Nanobody variants against a DUF1858 domain-containing protein

The target, a DUF1858 domain-containing protein from the Terrabacteria group, possibly a single domain of it: MKKISLDDTIFKIVTAYPEIKEILFGLGFEDIIKPMMLKTAGKLMTLRKGSSFKKIELNAIVEEFKLHGFEIEE

The starting nanobody (VHH): QLQLVESGGGLVQAGGSLRLSCTASGSTDYMGWFRQGPGKEREFVAVIDVGDGSTYYVDSVKGRFTISRDNAKNTLYLQMNSLKSEDTAVYYCAAVPKSDFKGYYWGKGTRVTVSS

This is the structural model for those sequences.
Amino acid sequence: MKKISLDDTIFKIVTAYPEIKEILFGLGFEDIIKPMMLKTAGKLMTLRKGSSFKKIELNAIVEEFKLHGFEIEE
Amino acid sequence: QLQLVESGGGLVQAGGSLRLSCTASGSTDYMGWFRQGPGKEREFVAVIDVGDGSTYYVDSVKGRFTISRDNAKNTLYLQMNSLKSEDTAVYYCAAVPKSDFKGYYWGKGTRVTVSS
């Protein structure tokens, strides 16, 4: 089981598991995964912050990651 | 449309300090500094999350540069200490507008020249 935290940075989790880009794209986070954004704002953005910014239920994010074989720690 | 106005650039000797300022015309989620040296591509320097104040720096400036923000004045700062000749560049203020998460808006830049 691959483990990530809602408070890990987007840069960290995408670097650890490149397939997360596809998951994030499907959830509507297409802008943060663009190369310049990922290398800068992505060093500060997290799934928890992104949920608030995109107004996507945190539960929906957690369930989507679980469907892709991830365990969300919190 | 978000507007960014930088100031504070100039000529300084190696080992010296400068403080850059950037005033934004509207609300932002992220603000940062990039720089472009002679004959080089624009490169990232530092970024701040406006909401929680967290910061991230490129390794070459860690410990020498400090990014900060005055929320009341909607103004971004870059304190640059222990300047080196390789810090010579045009420094650009950049920001991601609030509720517009598509990329950075850019200022016109302010020139910093570090002499040996």

The site was mostly helical, with a hydrophobic surface formed by target I32, M36, M37, A41, L44, M45 and F53 alongside polar T40, K43 and K49. The nanobody met it largely with aromatic side chains and a pair of aspartates. Numbering is sequential along each chain, and all mutations were in the binder. Structures and binding changes alike came from computational prediction, with nothing measured in the lab. Each variant was built on and compared with the running best, initially the starting design.

Y104T replaced a tyrosine that lay against target M36, M37 and T40 and hydrogen-bonded to T40. It was predicted to destabilize the complex. The binder shifted pose, with T104 hydrogen-bonding to target K43. Threonine was probably too small to cover the methionines.

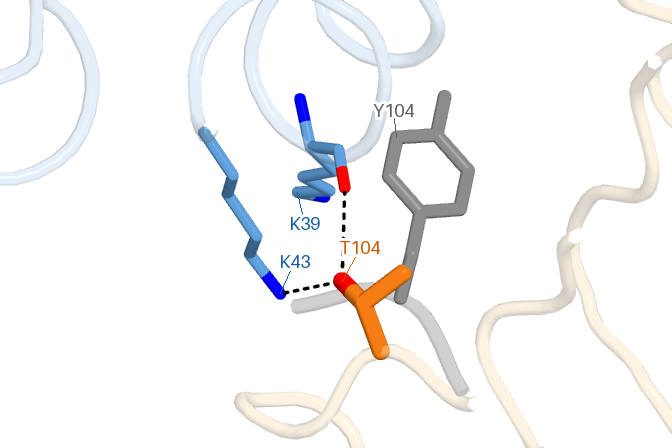
Y104T near target K39 and K43, with the old binder laid onto the new pose (old side chain gray, new orange, target residues blue). Each close-up shows one of several predicted models, with close polar atoms joined by dashes; the text goes by what most predictions agree on, which may be fewer bonds.

D49N+Y56R altered an aspartate salt-bridged to target K49 and a tyrosine that touched target L44 and hydrogen-bonded to K43. Strong destabilization was predicted, and no reliable pose emerged. Removing a negative charge and adding a positive one plausibly suited these lysines poorly.

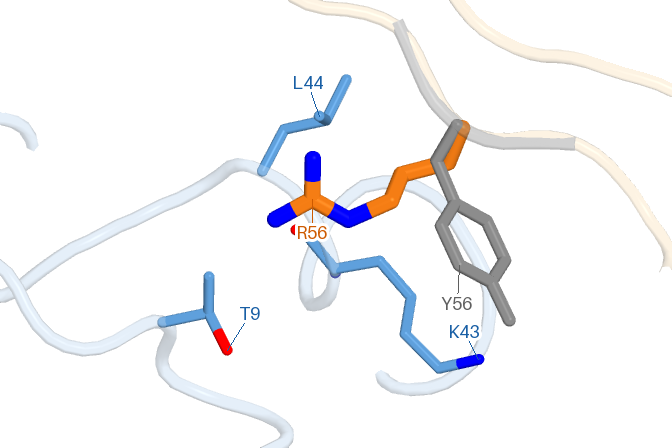
Y56R near target T9, K43 and L44, with the variant laid onto the earlier pose.

D29M+Y30S changed the aspartate resting on target F53 and the tyrosine covering target A41, L44 and M45. The pair was predicted to destabilize the complex greatly. The binder could not be placed with confidence, so lost hydrophobic cover is only a possible cause.

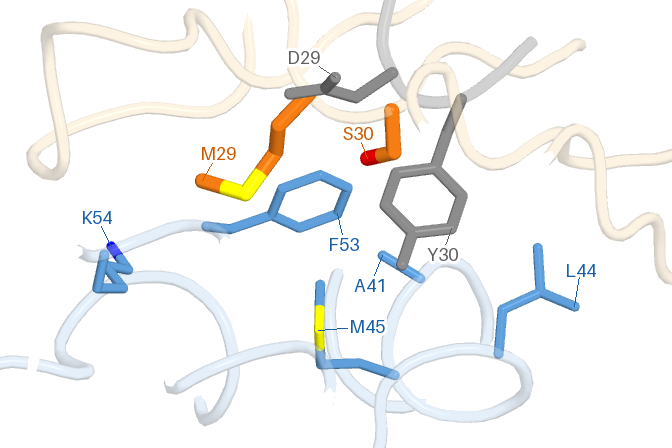
D29M+Y30S with target A41, L44, M45, F53 and K54.

Y30F removed just the hydroxyl from that tyrosine over target A41, L44 and M45. It was predicted to stabilize the complex and became the running best. F30 kept those contacts and added target F53, suggesting that a wholly nonpolar ring matched the patch better.

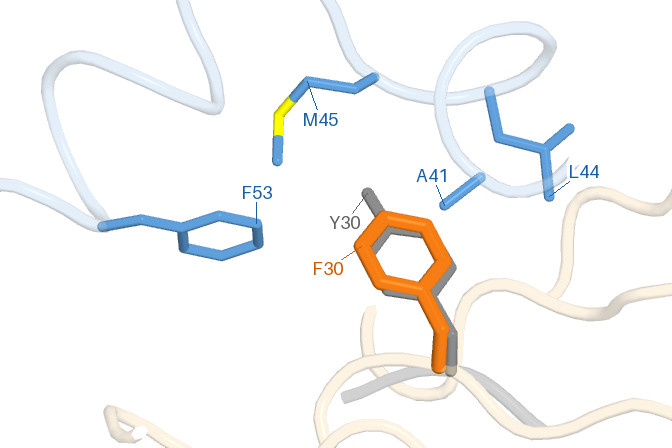
Y30F with target A41, L44, M45 and F53.

In S54I+F101L, the old serine grazed target L44 and K49, while the phenylalanine now rested on target M45. The prediction was a less stable complex. Binder I54 packed against target L44, and L101 against target M45 and F53, so the contacts did not explain the loss.

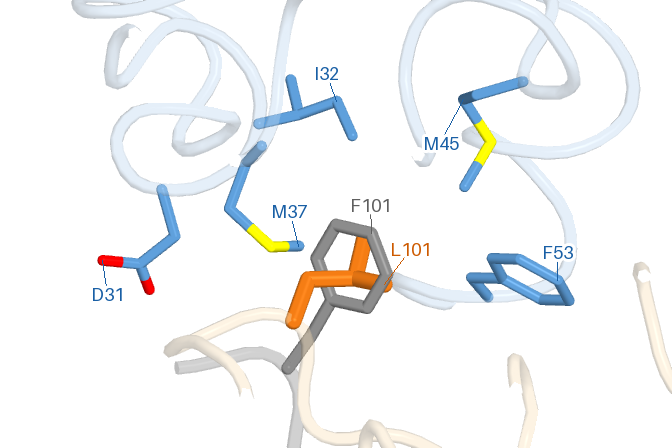
F101L with target D31, I32, M37, M45 and F53.

F30G+Y104F removed the ring on target A41, L44, M45 and F53, plus the hydroxyl of the tyrosine on target M36, M37 and T40. Predicted stability was essentially unchanged, and the running best stayed. In a different pose, G30 grazed target M36 and F104 met target T40 and K43. The rearrangement may have offset the missing ring.

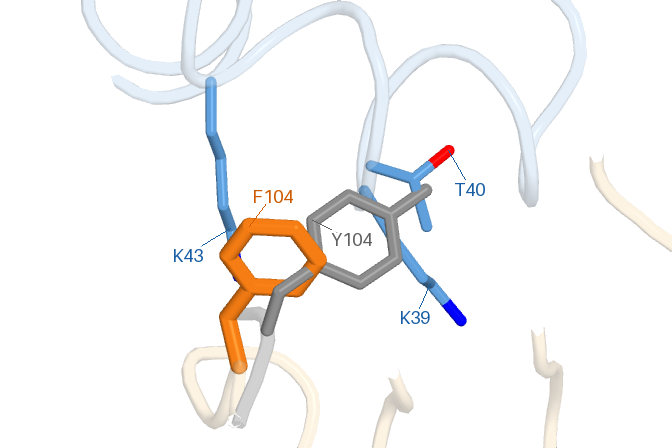
Y104F near target K39, T40 and K43, with the old binder laid onto the new pose.

D52F+S54N replaced the other aspartate paired with target K49 and the serine that skimmed target L44 and K49. It was predicted to destabilize the complex severely and gave no dependable pose. Losing the salt bridge was a likely cause, though neither mutation was tested alone.

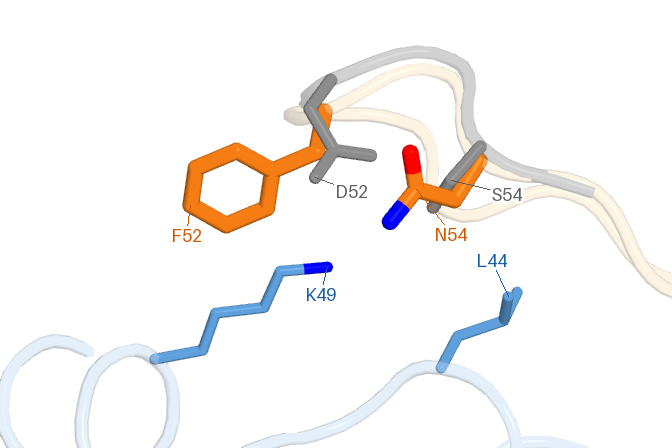
D52F+S54N near target L44 and K49, with the variant laid onto the earlier pose.

F30V+I48Y exchanged the ring on target A41, L44, M45 and F53 and an isoleucine that hardly reached target L44. A large predicted destabilization followed, with the pose unresolved. Valine may have underfilled the patch, or tyrosine may have crowded the binder's own framework.

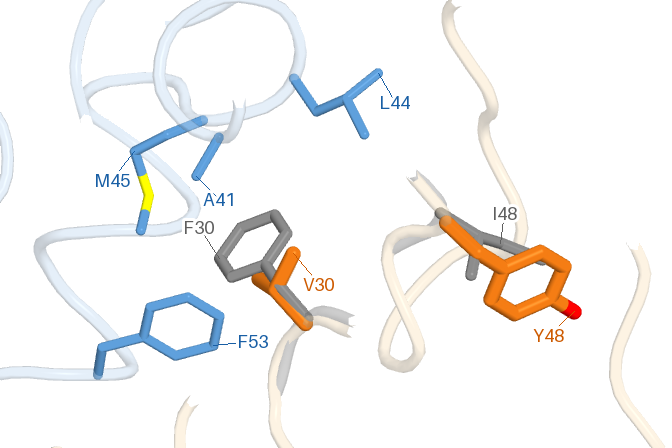
F30V+I48Y near target A41, L44, M45 and F53, with the variant laid onto the earlier pose.

F101R+Y104W changed the phenylalanine on target M45 and the tyrosine on target M36, M37 and T40. Together they were predicted to stabilize the complex, and both were carried forward. R101 lay against target F53 and hydrogen-bonded to its backbone, while W104 packed and hydrogen-bonded at target T40. Binder W106 lost target M36. The new backbone bond or the broader ring, still a hydrogen-bond donor, could have supplied the gain.

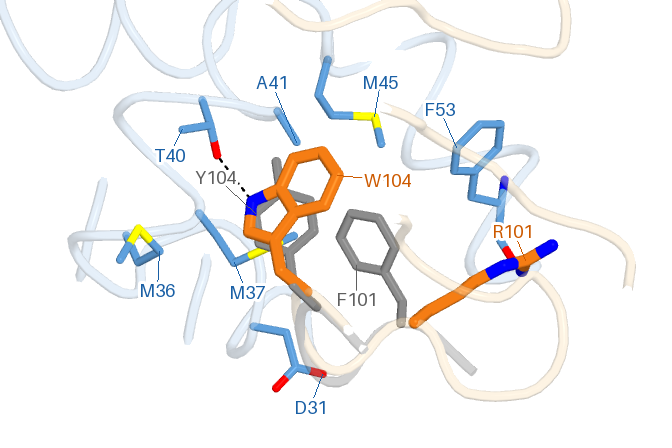
F101R+Y104W with target D31, M36, M37, T40, A41, M45 and F53.

F30L+V47I altered two residues that shared target L44, with F30 also covering target A41, M45 and F53. The complex was predicted to be far less stable, and no trustworthy pose was found. Both replacements were hydrophobic, so shape probably mattered here as well as polarity.

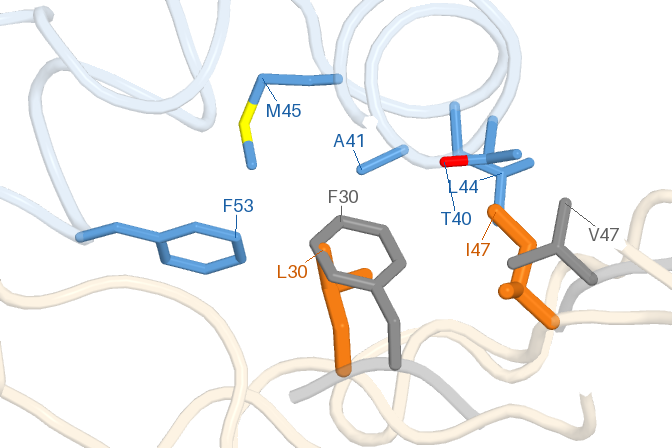
F30L+V47I with target T40, A41, L44, M45 and F53.

P97N+K98F changed two CDR3 residues that had no consistent contact with the target. It was predicted to stabilize the complex greatly and became the running best. N97 still made no steady contact, but F98 lay against target M37, A41, M45 and F53, with a backbone hydrogen bond to target K54. Binder W104 gained target A41, and W106 regained target M36. Burying the new ring probably outweighed the costs: binder Y56 and V96 lost target L44 and M37, respectively, and R101 lost its backbone bond and sat near the like charge of target K54.

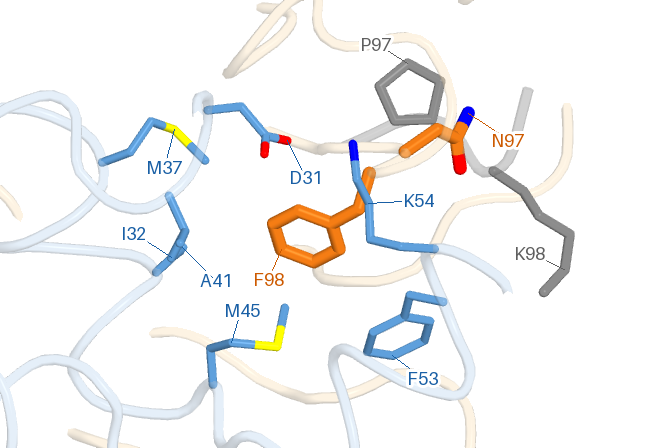
P97N+K98F near target D31, I32, M37, A41, M45, F53 and K54, with the old binder laid onto the new pose.

D29A+F98K trimmed the aspartate on target F53 and restored lysine in place of the ring on target M37, A41, M45 and F53. Predicted stability fell sharply. A29 had no steady contact, K98 only brushed target F53, and binder F30 lost that residue. N97 remained, suggesting that it could not sustain the earlier gain by itself.

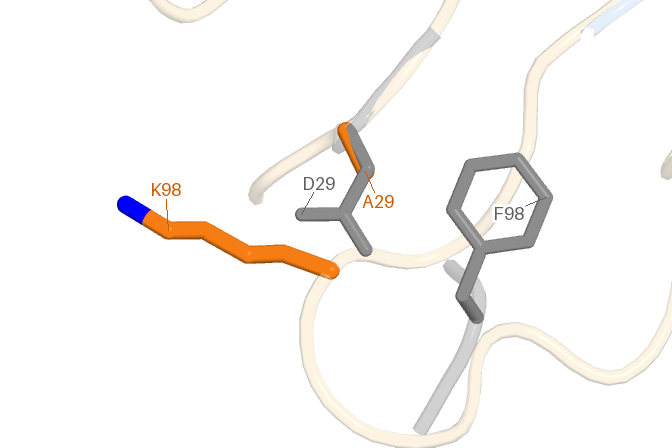
D29A+F98K with the old binder laid onto the new pose and no target residue close enough to draw.

F98S changed only that ring on target M37, A41, M45 and F53. It was predicted to destabilize the complex strongly. S98 scarcely reached target K54, binder W104 lost target A41, and binder S54 lost a hydrogen bond to target K49. This isolated the importance of F98, most likely as a filler of the hydrophobic patch.

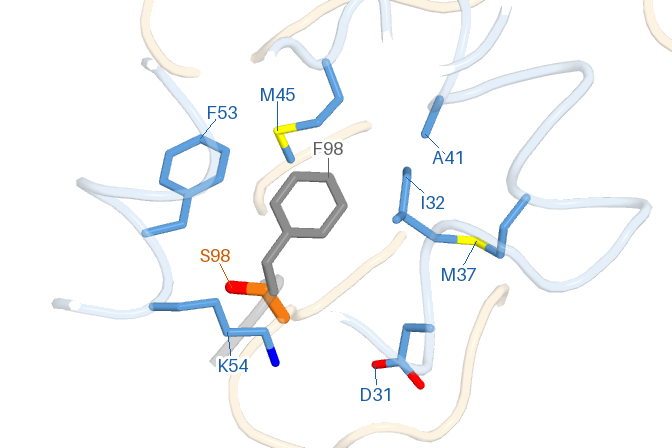
F98S with target D31, I32, M37, A41, M45, F53 and K54.

D49E lengthened an aspartate salt-bridged to target K49. The result was a large predicted destabilization. E49 kept the bridge and packed against target K49 and F53, but hydrogen bonds from binder S54 to target K49 and from W104 to target T40 disappeared, and F98 lost target A41. The extra methylene seemed to disturb the surrounding fit despite the conserved charge.

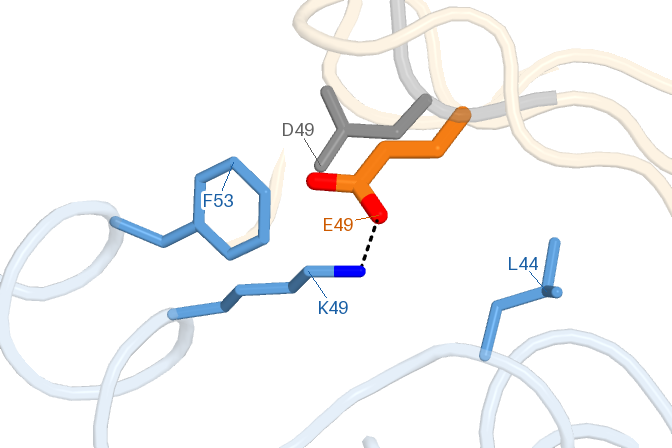
D49E with target L44, K49 and F53.

D49V+W104Y replaced the same partner of target K49 and the tryptophan now spanning target M37, T40 and A41. This variant was predicted to destabilize the complex. V49 touched target L44, while Y104 met target M36 and M37 and kept the T40 hydrogen bond. Target K49 lost its bonds to binder positions 49 and 54, a plausible cost that could not be separated from the smaller ring.

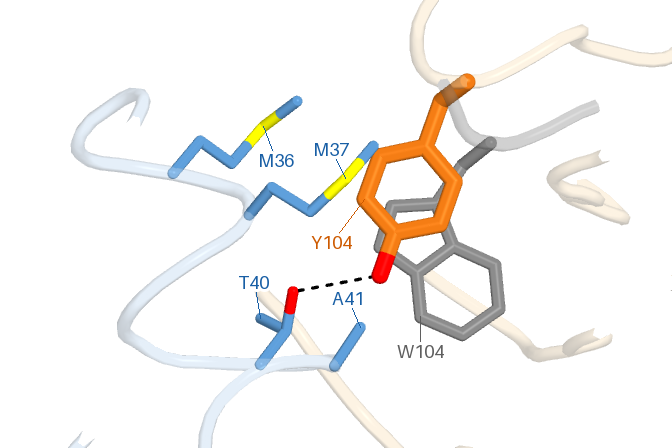
W104Y with target M36, M37, T40 and A41.

F30I+F98V put branched side chains in place of two rings that together covered target M37, A41, L44, M45, K49 and F53. A much less stable complex was predicted. I30 retained only target A41, V98 touched target F53 and K54, and W104 lost its packing on target T40 and A41. The smaller residues apparently left the patch underfilled.

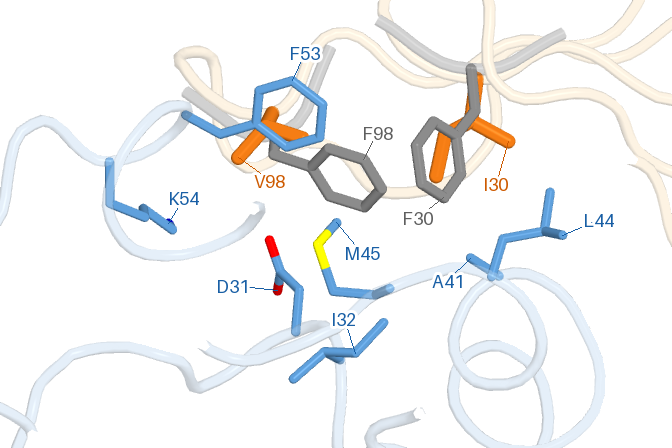
F30I+F98V with target D31, I32, A41, L44, M45, F53 and K54.

F30L+R101G changed the ring on target A41, L44, M45, K49 and F53 and the arginine near target K54. Destabilization was predicted. L30 held only target A41 and F53, and G101 lightly touched target D31 and K34. Any relief of charge repulsion seemingly failed to make up for thinner packing or a more flexible loop.

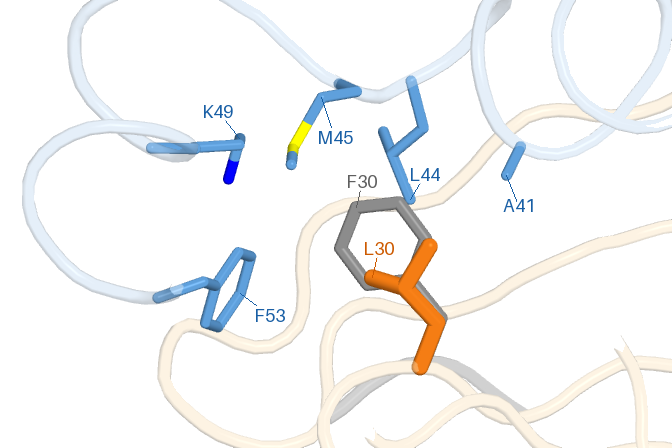
F30L with target A41, L44, M45, K49 and F53.

D29L+R101Y replaced the aspartate on target F53 and the arginine beside target K54. The pair was predicted to destabilize the complex. L29 kept target F53, and Y101 packed against target D31 and K54, hydrogen-bonding to the latter. However, F98 lost target A41, M45 and its backbone bond to K54, so contacts at the edge may have come at the expense of more valuable central ones.

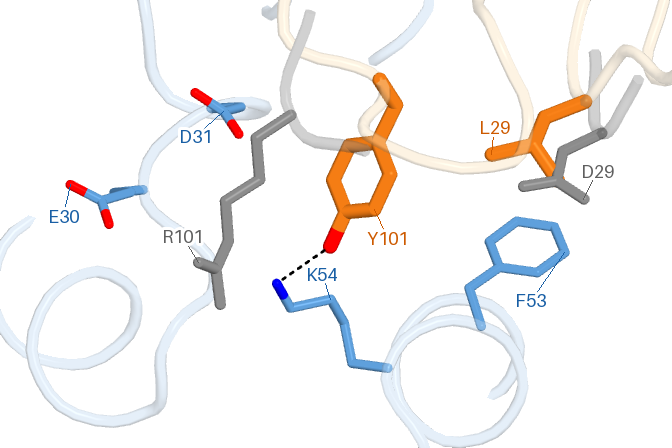
D29L+R101Y with target E30, D31, F53 and K54.

The best design overall carried Y30F+P97N+K98F+F101R+Y104W. It was predicted to form a far more stable complex than the start, with a confidently modelled interface.

Its sequence: QLQLVESGGGLVQAGGSLRLSCTASGSTDFMGWFRQGPGKEREFVAVIDVGDGSTYYVDSVKGRFTISRDNAKNTLYLQMNSLKSEDTAVYYCAAVNFSDRKGWYWGKGTRVTVSS

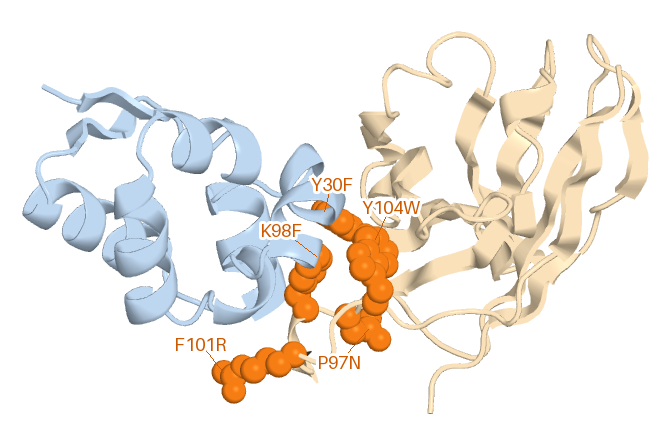
The final complex, with the target pale blue, the binder pale orange and the side chains that differ from the start as orange spheres.

Against this target, the predictions favored an aromatic core. Phenylalanines at binder positions 30 and 98 shared target A41, M45 and F53, while tryptophan at 104 covered target M37, T40 and A41 and hydrogen-bonded to T40. Beside that core they favored short polar residues, binder D49, D52 and S54, around target K49, with binder Y56 bonded to target K43. Binder F34, F44 and W106 covered target M36 and T40 but were never varied. Arginine at 101 was retained despite a nearby like charge, though its own contribution was never isolated.

The predictions disfavored small or charged residues at 98, threonine at 104 and a longer acid at 49, as well as variants that removed either salt bridge to target K49. Variants lacking a ring at 30 also fared worse, except for one that adopted another pose. Extra contacts at the edge brought no predicted benefit when the packing of F98 loosened with them.